The target is a PRC-barrel domain-containing protein from Actinomycetes.

Target sequence: MFEADDIRDWQGEDVVDVNGSKIGPFEQTYFDNTTEQPVFATVRIGLPGKRRYVFVPLDGARVSPKYVRVQWEKDVVKEAPYLEPEGELTGDQEPEIFEHFGYEYHRGATGERRLGRR

Starting nanobody, numbered sequentially along the chain: QVQLVESGGGLVQAGGSLRLSCAVSGRTSSVYGMGWFRQAPGKEREFVATINWRVGGPLYADSVKGRFTISRDTAKNMVFLQMNSLKIEDTALYYCAVRERGELANPMPPESYAYWGQGTQVTVSS

In silico complex, binder last:
Amino acid sequence: MFEADDIRDWQGEDVVDVNGSKIGPFEQTYFDNTTEQPVFATVRIGLPGKRRYVFVPLDGARVSPKYVRVQWEKDVVKEAPYLEPEGELTGDQEPEIFEHFGYEYHRGATGERRLGRR
Amino acid sequence: QVQLVESGGGLVQAGGSLRLSCAVSGRTSSVYGMGWFRQAPGKEREFVATINWRVGGPLYADSVKGRFTISRDTAKNMVFLQMNSLKIEDTALYYCAVRERGELANPMPPESYAYWGQGTQVTVSS
């Protein structure tokens, strides 16, 4: 399981796909509110003025000094629905992230959203 | 433009099964995902299930989980809804609908879907 505490130090580091191809710079980590484990990162893609943030799962991710390697192919990640810069993830948007990567989505026992930032 | 044609509706006894199909044509390269909705008389259109095109991750309304299965065949441009253990309250006009690529959205409200079929009637009798 991937530990969260040092991931904030990755601002600007490259995120690469399962084959080592660059996806884009790391932006933010999202945590499971129940387990407190990091489960997704956002990665910046696109040109200046058309920048987008896409989610990528951190399950099985490998950290090295220069990059984070994730277990998904770049074109799957880049096809994900995006957030605009200054956009904030809402709880109602979370199911589409999970759906994109083939995960089941469940809210908490009292209906609380699953993801949070730190 | 994307065109959608549903089929497979009909009359079935409670406890029975039906399989709905939706054929997708036109500019299919823009399709990000497909959903099924239903509308009973006097009620609002209700989310049933959705599936993304690339990976095939499904989402279901709580009322149909375990009974309904959404699937897709990207080579034939089709999406399906297998409906098992049907109940009288499943009686409705069933629509398929398309989500296009774009900004992250809630996939459950009908407003997130750009194109719609004409619907196929499912009637469950006691």

The structures and binding outcomes you are about to follow are all predictions, with no measurement behind them.

## Candidate 1: M34V

We begin with M34V in the nanobody's CDR1, and predicted affinity is essentially unchanged. Neither methionine nor valine keeps up a contact with the target, which may be why the swap matters so little. The starting design remains our template, the best design so far and the one we mutate next.

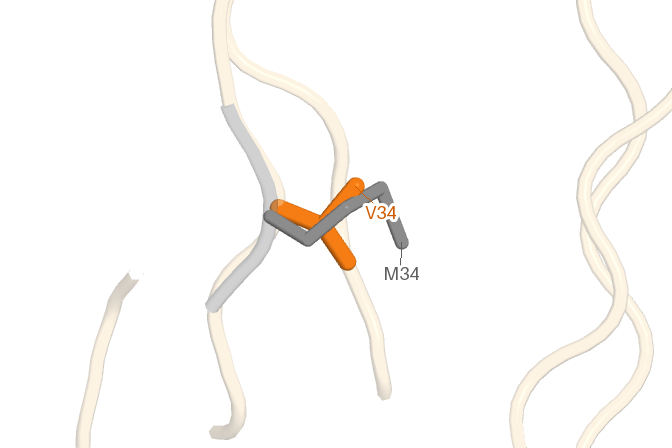
M34V, with the old side chain gray and the new one orange; target residues, blue in these close-ups, are too distant to appear here. Throughout, dashed lines are the polar contacts of just the one model drawn; only those that persist from model to model count as bonds in the text.

## Candidate 2: G57K/P107S

Next we pair G57K in CDR2 with P107S in CDR3. Predicted affinity decreases sharply. In the template, G57 grazes the target's E99 and G102, while P107 rests against its P95 and E96. The mutant cannot be placed reliably on the target. Lysine may crowd the interface, or serine may loosen a loop that proline stiffens, but we cannot separate the two.

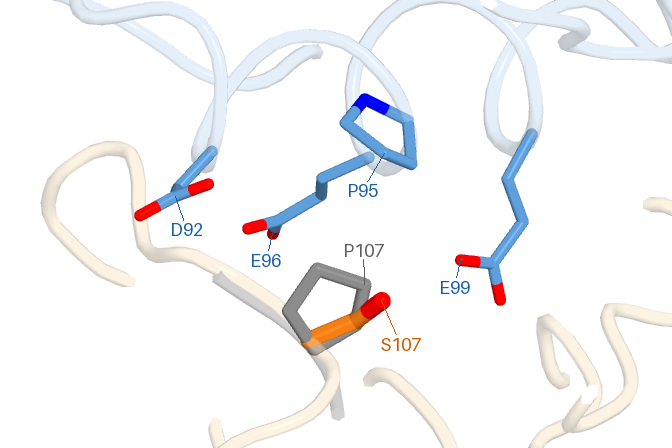
P107S, with target residues D92, P95, E96 and E99.

## Candidate 3: Y32F/R99A

Y32F/R99A is predicted to destabilize the complex severely. The template's Y32 lies against target P81, E96 and H100 and hydrogen-bonds to that histidine. Its R99, in CDR3, forms salt bridges with target E96 and E99. We remove a hydroxyl and a positive charge together, and no dependable binding geometry remains. Either loss could be responsible.

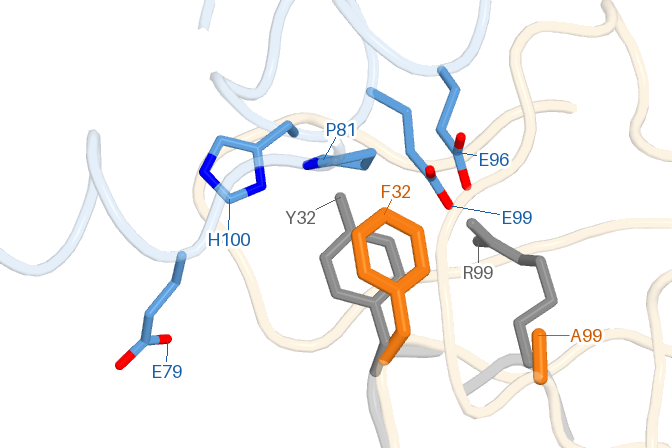
Y32F/R99A overlaid on the template's pose, near target P81, E96, E99 and H100.

## Candidate 4: R101S

With R101S in CDR3, the nanobody is far less likely to bind, by the model. The arginine leans on the target's E79, and the serine variant finds no convincing position. Serine is short and neutral, so it plausibly lacks both the reach and the charge that suit a neighbouring glutamate.

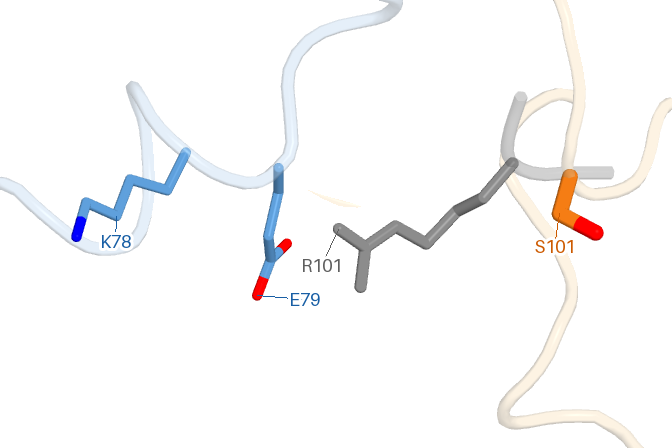
R101S laid onto the template's pose, beside target K78 and E79.

## Candidate 5: R99I

Now take R99I on its own. It is expected to reduce affinity greatly. Isoleucine cannot replace the salt bridges to target E96 and E99, which lie about one helical turn apart, and the docking becomes uncertain. A hydrophobic side chain probably leaves those carboxylates short of a partner.

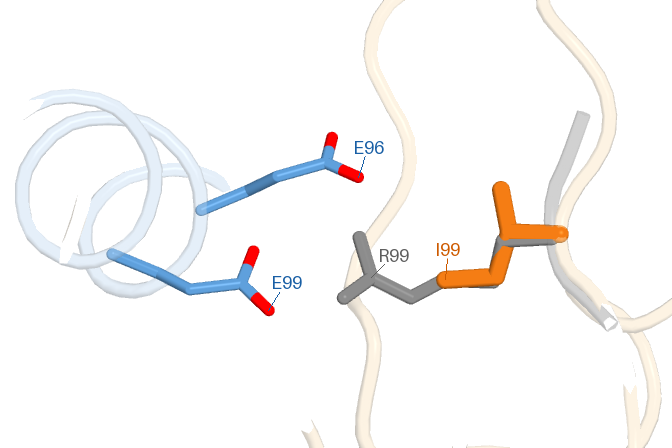
R99I superimposed on the template's pose, with target E96 and E99.

## Candidate 6: R99Y

What about R99Y? It is far inferior by the score. Tyrosine can donate a hydrogen bond, but it brings no positive charge to target E96 and E99, and no trustworthy complex emerges. Taken with isoleucine, this suggests that neither bulk nor a polar tip can stand in for arginine.

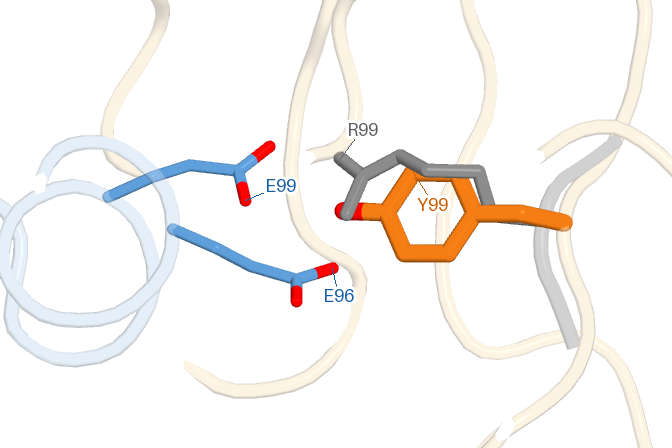
R99Y set on the template's pose, next to target E96 and E99.

## Candidate 7: P58T/A105T

Here we combine P58T in CDR2 with A105T in CDR3, and predicted affinity increases. P58 has no lasting target contact, whereas T58 just brushes the target's E99. At binder position 105, the backbone hydrogen bond to target E96 survives, and threonine adds a hydroxyl near that acid.

The extra polar group may help, as may freeing CDR2 from a proline, but neither mutation is tested alone. We carry both forward in the new template.

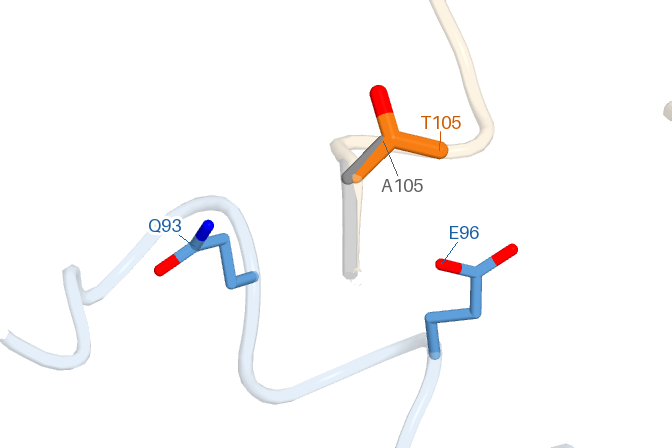
A105T, with target Q93 and E96.

## Candidate 8: R101T

On this template, R101T is predicted to destabilize the complex badly. The binder's R101 now makes a salt bridge with target E79, and with threonine there the binding mode is unresolved. Two small hydroxyl side chains have failed at this position, which points to a need for length, positive charge or both.

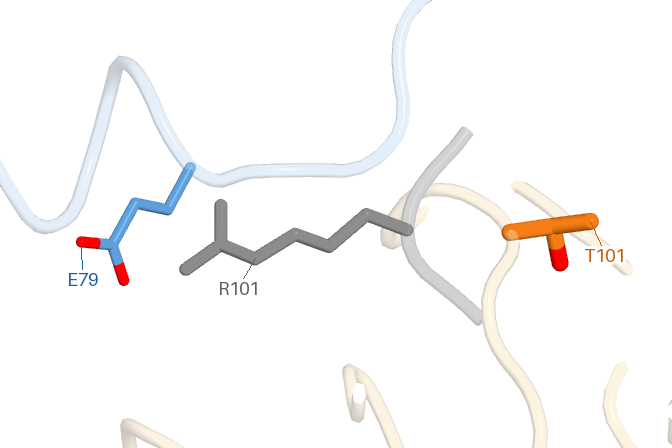
R101T overlaid on the template's pose, beside target E79.

## Candidate 9: L59Y

When we make L59Y in CDR2, predicted affinity decreases. Leucine sits against target P95 and E99. Tyrosine keeps the proline contact but trades the glutamate for the target's Y105.

The effects spread. Binder T50 and the I51 backbone gain hydrogen bonds to target E99, while binder N52 loses its bond to that residue's backbone. Binder Y32 stops packing against target H100, and binder R54 shifts its packing from target V76 to E79. The larger ring seems to nudge the interface into a poorer fit despite the new bonds.

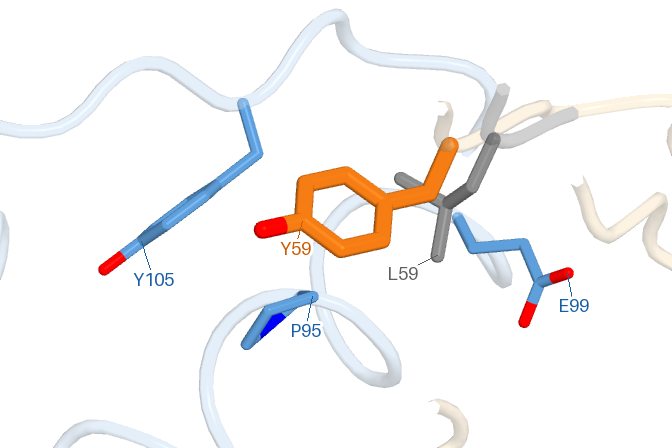
L59Y, with target P95, E99 and Y105.

## Candidate 10: R99Y

We return to R99Y, now alongside T58 and T105. By the model, this candidate is much less likely to bind. The template's salt bridges to target E96 and E99 depend on the arginine, and the variant has no reliable placement. The two threonines evidently do not compensate.

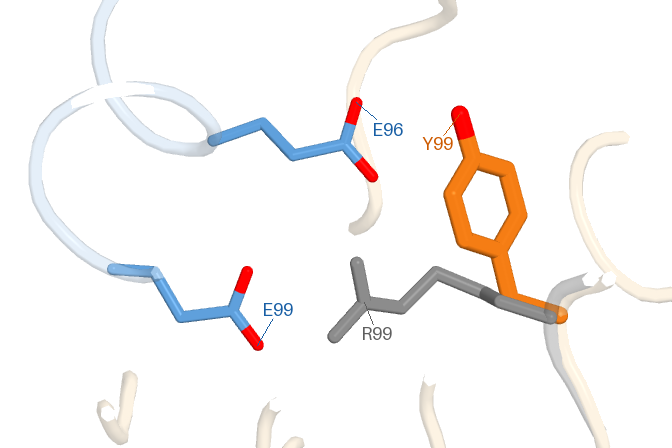
R99Y on the pose of the current template, with target E96 and E99.

## Candidate 11: L59A

L59A brings a large decrease in predicted affinity. Alanine is probably too small to cover target P95 and E99 as leucine does, and the model cannot settle on a complex. With tyrosine also falling short, though less severely, this spot appears to favor a medium-sized hydrophobic side chain.

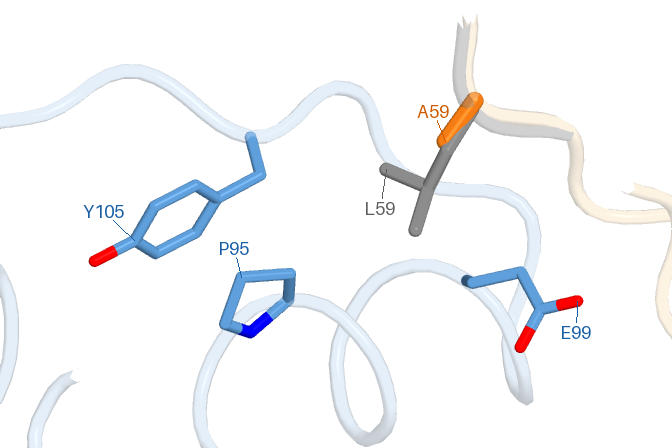
L59A laid onto the template's pose, near target P95, E99 and Y105.

## Candidate 12: T50V/G102D

The pair T50V/G102D is expected to reduce affinity drastically. In the template, T50 makes only glancing contact with target E99, and the binder's G102 shares a backbone-to-backbone hydrogen bond with target Y82. The mutant's position is uncertain. Aspartate could strain that backbone or be repelled by the acidic surface, although the loss of threonine's hydroxyl may also contribute.

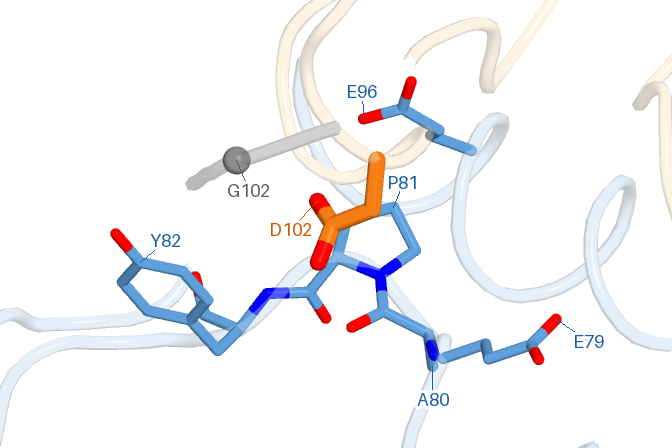
G102D superimposed on the template's pose, among target E79, P81, Y82 and E96.

## Candidate 13: G57Y

By the score, G57Y is far inferior to the template. Glycine only skims target E99 and G102, and with tyrosine we get no credible arrangement. Both candidates that enlarge this residue fare badly, though the earlier one carries a second mutation. Perhaps space is tight, or the loop needs glycine's flexibility.

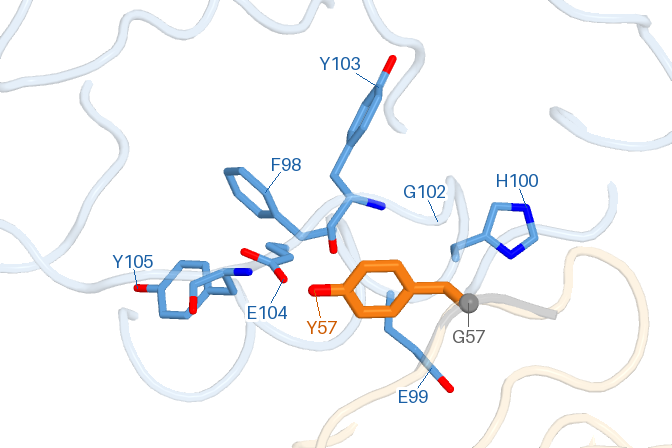
G57Y set on the template's pose, with target residues including E99, G102 and Y105.

## Candidate 14: Y32Q

Back in CDR1, Y32Q is expected to reduce affinity. Glutamine still touches target P81 and hydrogen-bonds to H100, but the ring's packing against E96 and H100 is gone. Binder N52 picks up packing and a hydrogen bond with target H100 while losing its bond to the E99 backbone, and binder T50 gains a bond to that glutamate. These adjustments apparently cannot replace a broad aromatic surface.

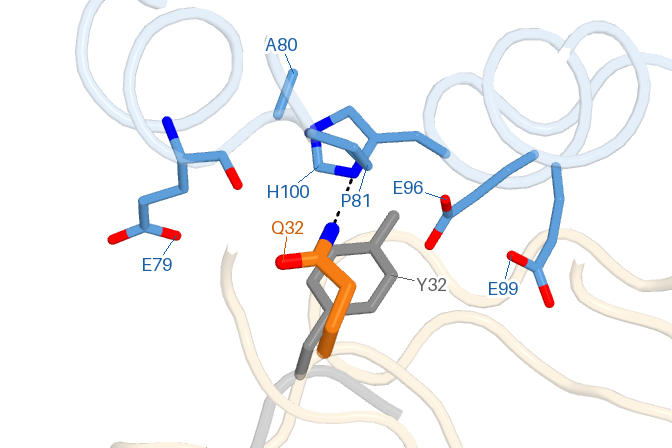
Y32Q, with target residues including P81, E96 and H100.

## Candidate 15: L104F

L104F, in CDR3, is predicted to destabilize the complex strongly. Leucine nestles among target P81, L83, Q93, E96 and I97, while its backbone hydrogen-bonds to Y82 and Q93. Phenylalanine is hydrophobic too, yet it yields no well-defined complex. A likely explanation is that the rigid ring does not fit this pocket.

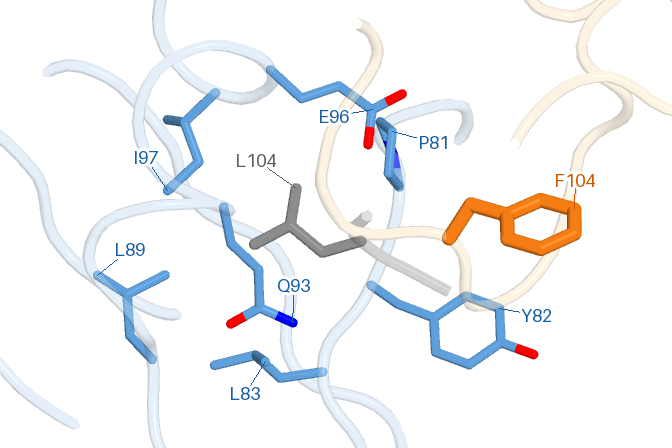
L104F overlaid on the template's pose, among target P81, Y82, L83, Q93, E96 and I97.

## Candidate 16: R54T/L59R

With R54T/L59R, both in CDR2, predicted affinity decreases steeply. The template's R54 contacts target V76 and forms a salt bridge with E79, while its L59 covers target P95 and E99. The mutant cannot be docked with confidence. Net charge is unchanged, so where the arginine sits, or the packing given up, presumably matters more.

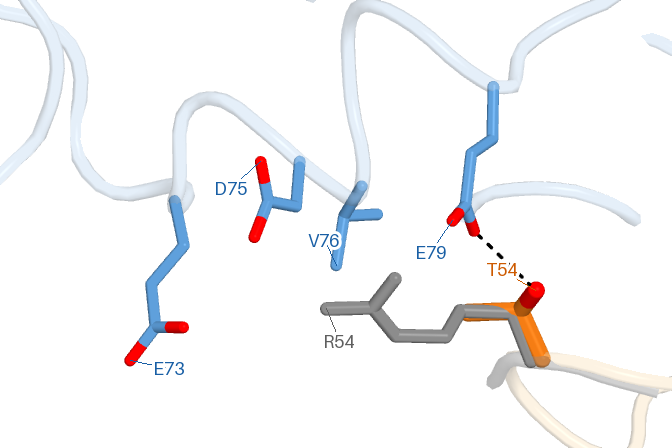
R54T, with target E73, D75, V76 and E79.

## Candidate 17: P109S

P109S, in CDR3, is expected to enhance affinity. Neither proline nor serine holds a contact with the target, so direct contacts do not explain this. Elsewhere, binder L104 gains packing against target F55 and Y82, and binder R54 against target E79. Removing the proline may let the loop seat its leucine more snugly. We keep this mutation.

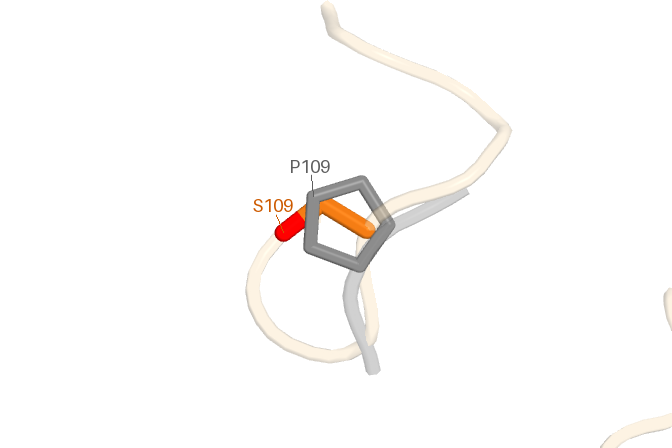
P109S, with no target residue near enough to be drawn.

## What this target wants

The best design overall is P58T/A105T/P109S. It is far superior to the start by the score, and its interface is predicted with confidence.

Final sequence: QVQLVESGGGLVQAGGSLRLSCAVSGRTSSVYGMGWFRQAPGKEREFVATINWRVGGTLYADSVKGRFTISRDTAKNMVFLQMNSLKIEDTALYYCAVRERGELTNPMSPESYAYWGQGTQVTVSS

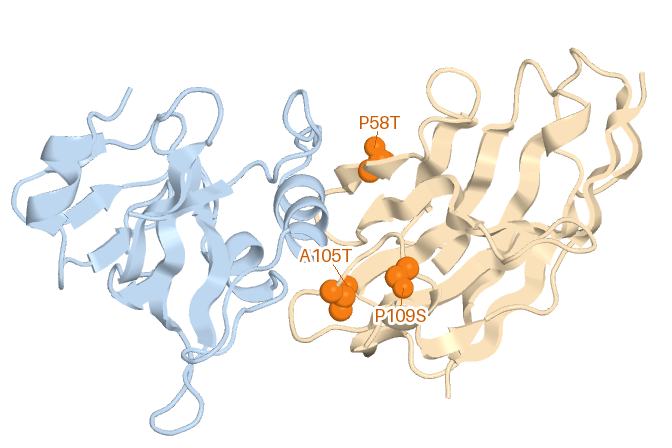
The whole final complex, with the target pale blue, the binder pale orange and the side chains changed from the start as orange spheres.

So what do the predictions favor? First, they favor arginines placed against the target's glutamates: binder R99 with E96 and E99, and binder R54 and R101 with E79. Every neutral replacement tried at binder position 99 or 101 sharply lowers predicted affinity.

Second, they favor packing groups of a particular size. Binder L104 fills the pocket lined by target F55, P81, L83 and I97, binder L59 covers target P95 and E99, and binder Y32 offers target H100 both a ring and a hydrogen bond. Around them, the backbones of binder G102 and L104 pair with target Y82, and binder T105 now bonds to target E96 through both backbone and side chain.

The predictions argue against resizing either leucine, removing the ring at binder position 32 or putting bulk at G57, and less certainly against replacing binder G102 or P107. The modelled gains come with small polar residues at positions 58, 105 and 109, which leave the arginines and the main packing residues in place.